Q: What is the target, and where does the binder sit?

A: It is an anti-sigma factor antagonist, and the site is a mostly helical patch of leucines and valines edged by polar and charged residues. The structures are computed, and every verdict on binding is judged from those modelled interfaces rather than measured.

Q: The target sequence is: MPRPAEHPSDRDGEGDEERGGLHVVTGREGATRVVTVTGELDHDTGDVLRRALALPADEGPEDEGLERIVVDLTGLRFCDSTGLNILLRTRLDAETAGLRMELAGPRPVVARLFALTGVDGVLRIHPDLGAALRAPRPVADAPPSDGD

The starting minibinder, our first parent, is: PSEAQARLIRALIRILRRMLRGIEKDIREEKESAGEGDEKSMIQIRDRKNSAKTMRKNIREFEEMLQ

A model of the two together, with the target as the first chain:
């Protein structure tokens, strides 16, 4: 079985470029930071996402007024335990920083992984980015209906 | 931690433990199916073990936050 060529080392460019099959772009839509992920998320590529999701101590102008992080997974073809670990850690870090964290558009194979592991119980998942951006802002301290 | 934070942390720990069991199963299955000297399988096993180590560290840290 032929192996892939080992000469992709001539990859030019900087910034949001692909590393090992993962490409991450960060943007802003109102009070939401949008992190768009394309490719395959595994041990070899996880550091790219980990850095993009790192939460600085609200010191930059880009972070002013931020209420939510949405990770757009529409282009994510594969996710393993490394990827899940990054998302779960970020969920806790966002909570500590007073930010919501939500996911959008996982493909069926990734959505099944979330359901099997229970990730969909701690991260709100939207069918796509548009749905996430249109979703109403949750009311803080809404009366708990499951504790009655 | 607040009551809400504690509920989140406990949920995260539960998920991480489920994932850890899955990783351990994957390691066993890869060892059983790999041929002797299979470099690709050894790299995959190493990577899964490293992911498990990070996951155990996170579980420990989260449990400490509940103390």
């Amino acid at each position: 079985m032929p192996r892939p060529a080992e000469h992709p080392s001539d990859r030019d460019g900087e910034g949001d470029e692909e590393r090992g099959g993962l490409h991450v772009v960060t943007g802003r839509e109102g009070a939401t930071r949008v992190v768009t992920v394309t490719g395959e998320l595994d041990h070899d590529t996880g550091d790219v996402l980990r850095r993009a999701l790192a939460l600085p101590a609200d010191e930059g102008p880009e972070d002013e007024g931020l209420e939510r992080i949405v990770v757009d997974l529409t282009g994510l073809r594969f996710c393993d335990s490394t990827g899940l670990n990054i998302l779960l850690r970020t969920r806790l870090d966002a909570e500590t920083a007073g930010l919501r964290m939500e996911l959008a558009g996982p493909r069926p194979v990734v959505a099944r992984l979330f359901a099997l592991t229970g990730v969909d119980g701690v991260l709100r998942i939207h069918p796509d980015l548009g749905a996430a951006l249109r979703a109403p802002r949750p009311v803080a301290d809404a009366p708990p209906s499951d504790g009655d | 931690p607040s009551e809400a934070q504690a509920r989140l942390i406990r949920a995260l720990i539960r998920i991480l433990r489920r994932m850890l069991r899955g990783i351990e199963k994957d390691i066993r299955e890869e060892k059983e199916s790999a041929g002797e000297g299979d470099e690709k399988s050894m790299i995959q096993i190493r990577d899964r073990k490293n992911s498990a180590k990070t996951m155990r560290k996170n579980i420990r840290e989260f449990e400490e936050m509940l103390q």

In the first round, will L to F at position 8 and L to K at position 16 let the binder engage the target more strongly?

A: No, far less strongly, the prediction says. In the parent's first helix, L8 nestles against target R91, L92, E95 and V122, and L16 against target L88. The variant has no reliable placement, so extra bulk or a charge beside a leucine are only suspects.

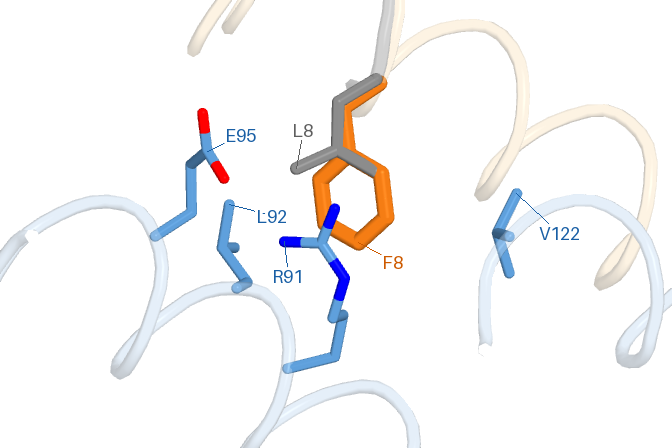
L to F at position 8 near target R91, L92, E95 and V122, with the old side chain gray, the new one orange and the target blue. Here and below, any dashes link polar atoms that lie close in one sampled model; only those that persist from model to model count as bonds in the text.

Q: Do L to E at position 8 and E to Q at position 61 leave binding intact?

A: No, predicted binding is badly impaired. No trustworthy complex emerges. The swaps put a charge in a largely greasy spot and remove the charge that the binder's second helix pairs with target R89.

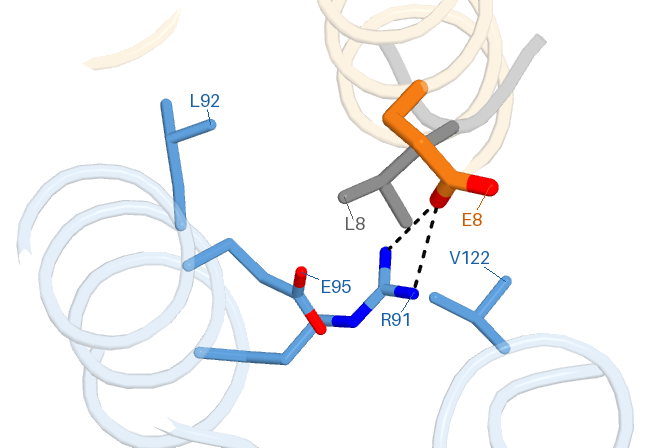
L to E at position 8, with target R91, L92, E95 and V122.

Q: True or false: L to K at position 8 with E to N at position 61 strengthens binding.

A: False; modelled binding gets far weaker. Again the placement is uncertain. A positive charge fares no better than a negative one, though both rounds also give up the binder's E61 salt bridge.

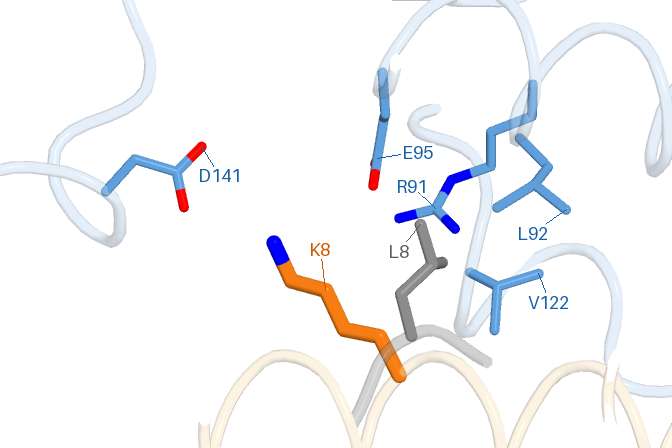
L to K at position 8, with target R91, L92, E95 and V122.

Q: Will I to R at position 43 and S to G at position 51 strengthen the binder's hold?

A: No, the predicted hold is about the same. Binder position 43 has no lasting contact either way. G51 loses the serine's hydrogen bond to target S81, so that bond seems dispensable.

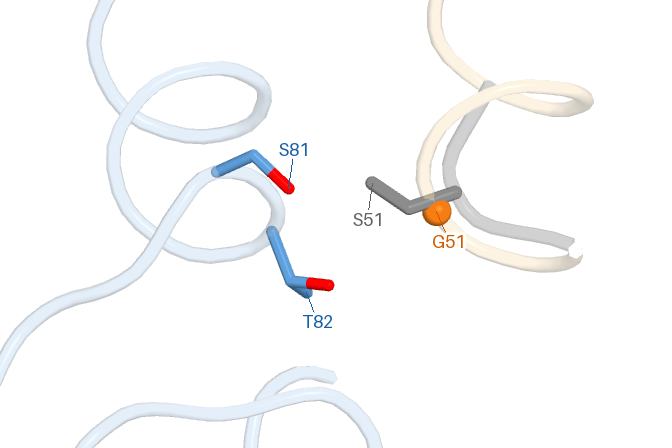
S to G at position 51, with target S81 and T82.

Q: Does binding survive D to E at position 47, N to D at position 58 and E to D at position 61?

A: Yes, essentially untouched in the model. Binder E47 reaches target H43. Binder D58 keeps the hydrogen bond to target N85 and joins D61 in pairing with target R89. Extra charge pairing may earn little because water competes for it.

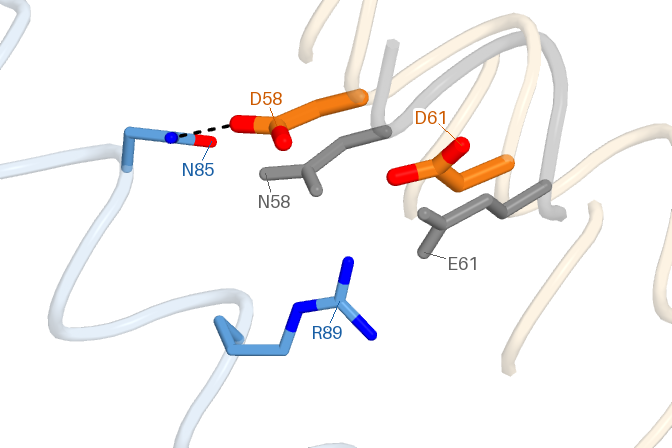
N to D at position 58 and E to D at position 61, with target N85 and R89.

Q: True or false: D to R at position 47 with F to Y at position 62 strengthens binding.

A: True, predicted binding improves, and this becomes the parent. Binder Y62 lies against target R89 and L92, as the phenylalanine did. Binder R47 only grazes target D42 and D80, but a positive charge plausibly suits those acids better than aspartate. Neither swap can take sole credit.

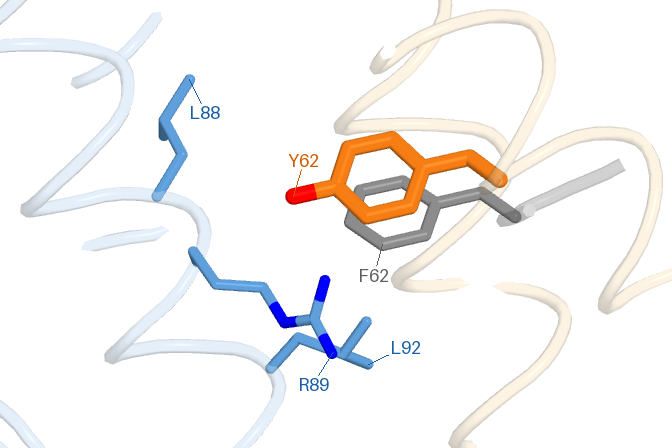
F to Y at position 62, with target L88, R89 and L92.

Q: Will I to Q at position 23 and Y to Q at position 62 make it engage more strongly?

A: No, far less strongly, by prediction. Binder Q23 gains a hydrogen bond to target S81, but Q62 keeps only target L92 and lets go of R89. Losing the ring's broad face probably costs more than the new bond returns.

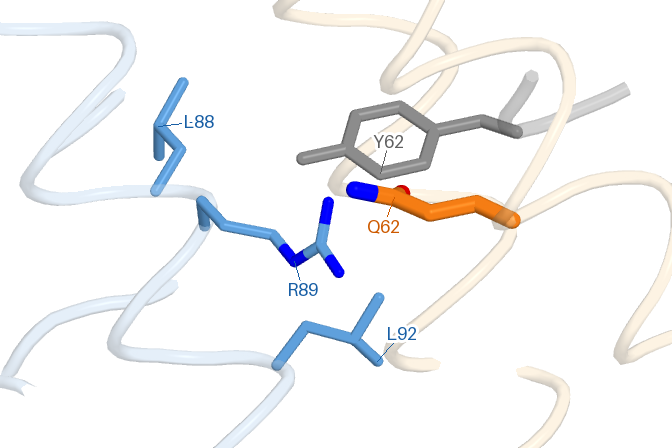
Y to Q at position 62, with target L88, R89 and L92.

Q: Is binding intact after A to V at position 4, L to A at position 8 and L to G at position 12?

A: No, it is predicted to suffer severely. Binder V4 finds no steady partner, A8 and G12 only skim the surface around target L88 and L92, and the binder shifts. Trimming these leucines likely hollows out the interface, and glycine also tends to loosen helices.

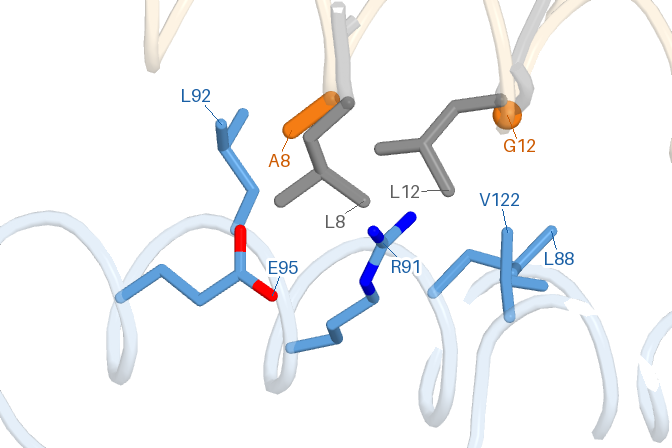
L to A at position 8 and L to G at position 12, with target L88, R91, L92, E95 and V122.

Q: True or false: L to A at position 8, L to M at position 12 and R to Y at position 18 strengthen binding.

A: False; computed binding gets far weaker. Binder M12 still covers target L88 and L92, but A8 loses the leucine's packing. Binder Y18 rests on target L116 and T117 without the arginine's hydrogen bond to the T117 backbone. The binder also shifts, so the blame may be shared.

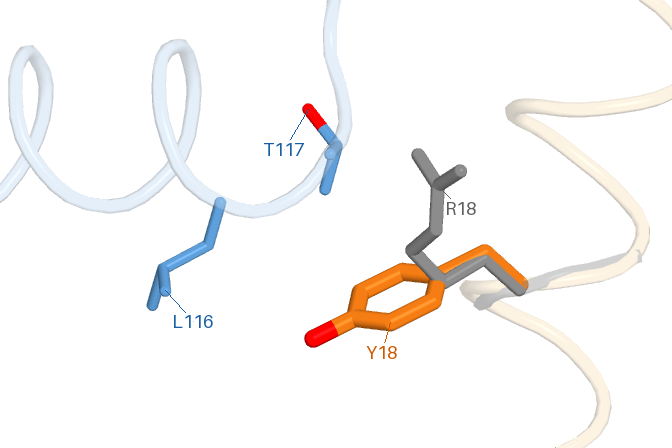
R to Y at position 18, with target L116 and T117 and the old binder overlaid on the new pose.

Q: Will Q to R at position 5 and L to I at position 12 let it engage more strongly?

A: Yes, more strongly in the prediction, so both pass into the new parent. Where glutamine only brushed the target, binder R5 lies along L92 and hydrogen-bonds to T96. Binder I12 keeps target L88 but leaves L92. As the binder resettles, its M55 meets target S81, its N58 packs against N85, and its Y62 hydrogen-bonds to N85. The gain may come from this whole rearrangement.

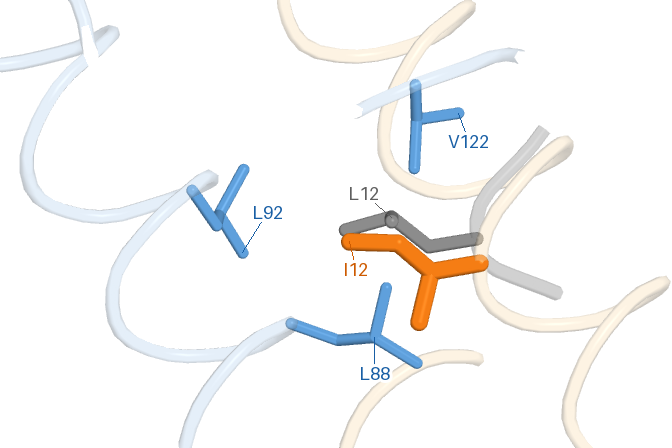
L to I at position 12, with target L88, L92 and V122.

Q: Do M to L at position 19 and Q to F at position 44 leave binding intact?

A: Yes, predicted binding is essentially untouched, and the parent stays. Binder L19 keeps target S81, L84 and T117, losing only L113, so a shorter hydrophobic chain seems sufficient. Binder position 44 stays out of steady contact.

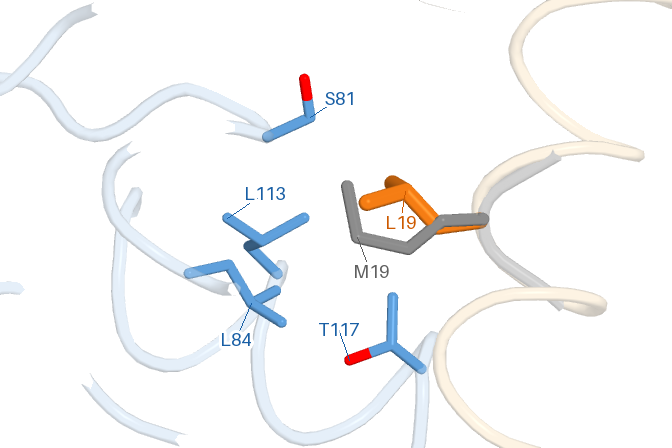
M to L at position 19, with target S81, L84, L113 and T117 and the old binder overlaid on the new pose.

Q: True or false: R to L at position 5, M to L at position 19 and Y to W at position 62 strengthen binding.

A: False; modelled binding is essentially unchanged. Binder L5 trades the hydrogen bond for packing across target L92, E95 and T96, while L19 again misses target L113. Binder W62 preserves the tyrosine's contacts and adds target L88. These look like fair substitutes, though gains and losses could cancel.

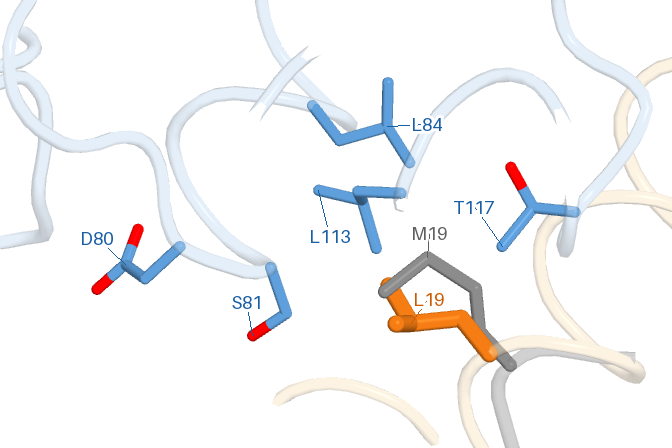
M to L at position 19, with target S81, L84, L113 and T117.

Q: Will L to W at position 8, L12's replacement changing from I to R at position 12, and I to V at position 15 tighten its hold?

A: No, the predicted hold is far weaker. No dependable pose remains to explain it. The swaps enlarge position 8, put a charge where the parent meets target L88, and shorten the side chain spanning target L88, T117, G118, V119 and V122. Any of these could spoil the hydrophobic fit.

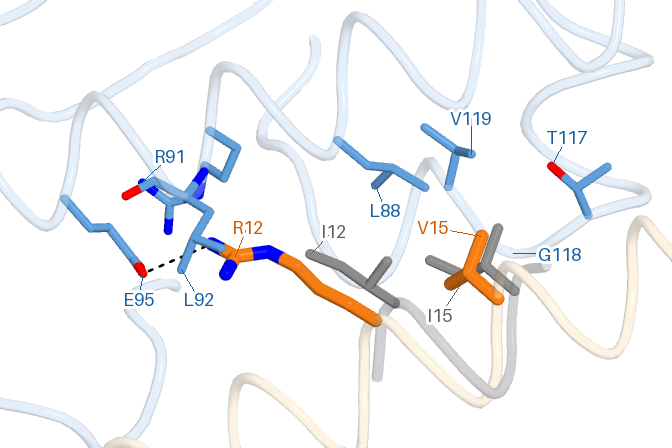
I to V at position 15 and I to R at position 12, with target L88, L92, T117 and V119.

Q: Does binding withstand Q to F at position 44 and S to L at position 51?

A: Yes, it is computed to stay about the same, so neither is kept. Binder F44 again finds no stable partner, and L51 merely brushes target D80, S81 and T82. Greasy side chains apparently add little without a surface to cover.

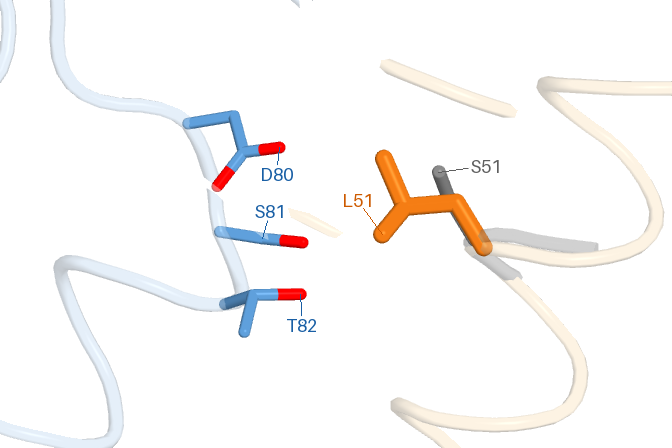
S to L at position 51, with target D80, S81 and T82 and the old binder overlaid on the new pose.

Q: True or false: G to I at position 22, I to Y at position 23 and S to L at position 51 strengthen binding.

A: True, predicted binding improves, and all three enter the parent. Binder Y23 packs against target S81 and hydrogen-bonds to its backbone, where isoleucine hardly reached. Binder I22 lightly touches target L116 and T117 and may steady the helix better than glycine. L51 remains peripheral and brought no gain in the previous round, which points toward the other swaps without separating them.

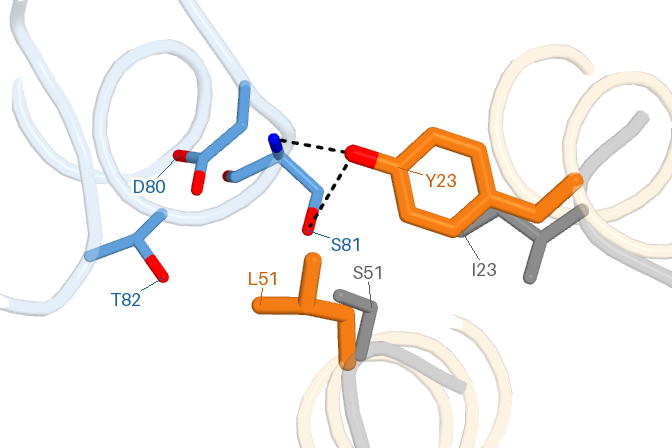
S to L at position 51 and I to Y at position 23, with target D80, S81 and T82.

Q: Will L to Y at position 16, R to N at position 18 and L to N at position 51 make it engage more strongly?

A: No, less strongly, according to the model. Binder Y16 keeps target L88 and hydrogen-bonds to N85, N18 retains the bond to the target's T117 backbone, and N51 bonds to target S81. However, binder N58 loses its packing on N85, and Y62 its hydrogen bond there. The new tyrosine may be displacing them.

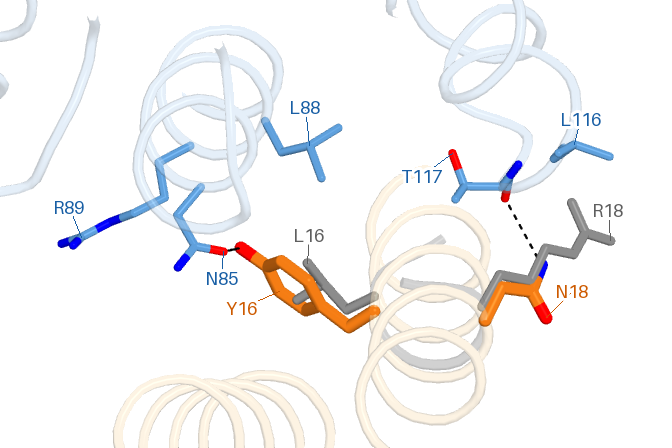
R to N at position 18 and L to Y at position 16, with target N85, L88 and T117 and the old binder overlaid on the new pose.

Q: Do L to N at position 8 and I to Y at position 15 leave binding intact?

A: No, they are predicted to impair it severely. The binder has no credible placement. A polar amide probably replaces the leucine's packing poorly, and a tyrosine may be too large for the spot beside target G118 and V119.

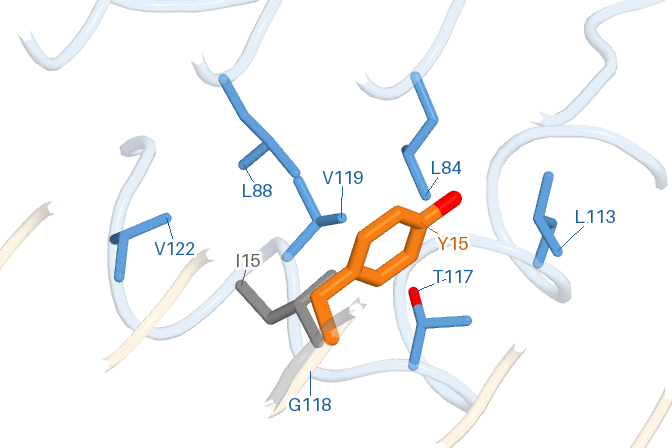
I to Y at position 15, with target L88, T117, G118, V119 and V122 and the variant overlaid on the earlier design's pose.

Q: Which design comes out best overall?

A: The parent from round fifteen, with a confidently modelled interface and far better predicted binding than the start. It carries R5, I12, I22, Y23, R47, L51 and Y62, and its R47 now forms a salt bridge with target D80.

Its sequence is: PSEARARLIRAIIRILRRMLRIYEKDIREEKESAGEGDEKSMIQIRRRKNLAKTMRKNIREYEEMLQ

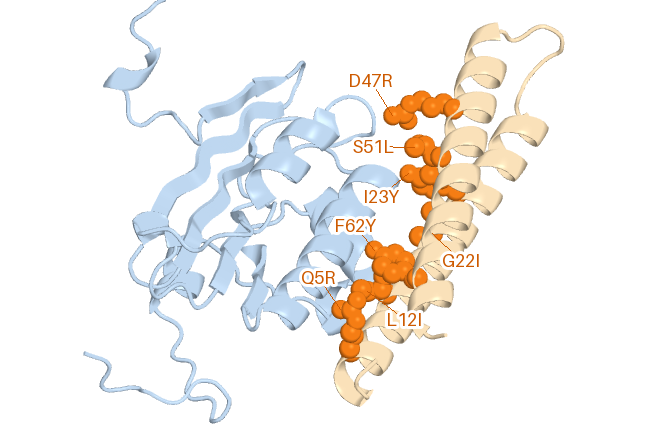
The final complex, with the target pale blue, the binder pale orange and side chains that differ from the start as orange spheres.

Q: What does this target want from a binder?

A: The predictions favor a stripe of medium-sized hydrophobic side chains on the binder's first helix, covering target L84, L88, L92, V119 and V122. That means leucine at 8 and 16, isoleucine or leucine at 12, isoleucine at 15, and methionine or leucine at 19. Every variant that replaces L8 fares far worse, although each carries other swaps too.

Around that stripe, they favor side chains that both pack and hydrogen-bond: binder R5 at target T96, R18 at T117, Y23 at S81, and tyrosine or tryptophan at 62 across N85, R89 and L92. Arginine at binder position 47 appears to suit target D80, while positions 43, 44 and 51 seem tolerant.

They argue against adding charge to the stripe, shrinking its side chains or crowding it with rings, and against giving up the ring at 62. An extra hydrogen bond or salt bridge is no guarantee of better predicted binding.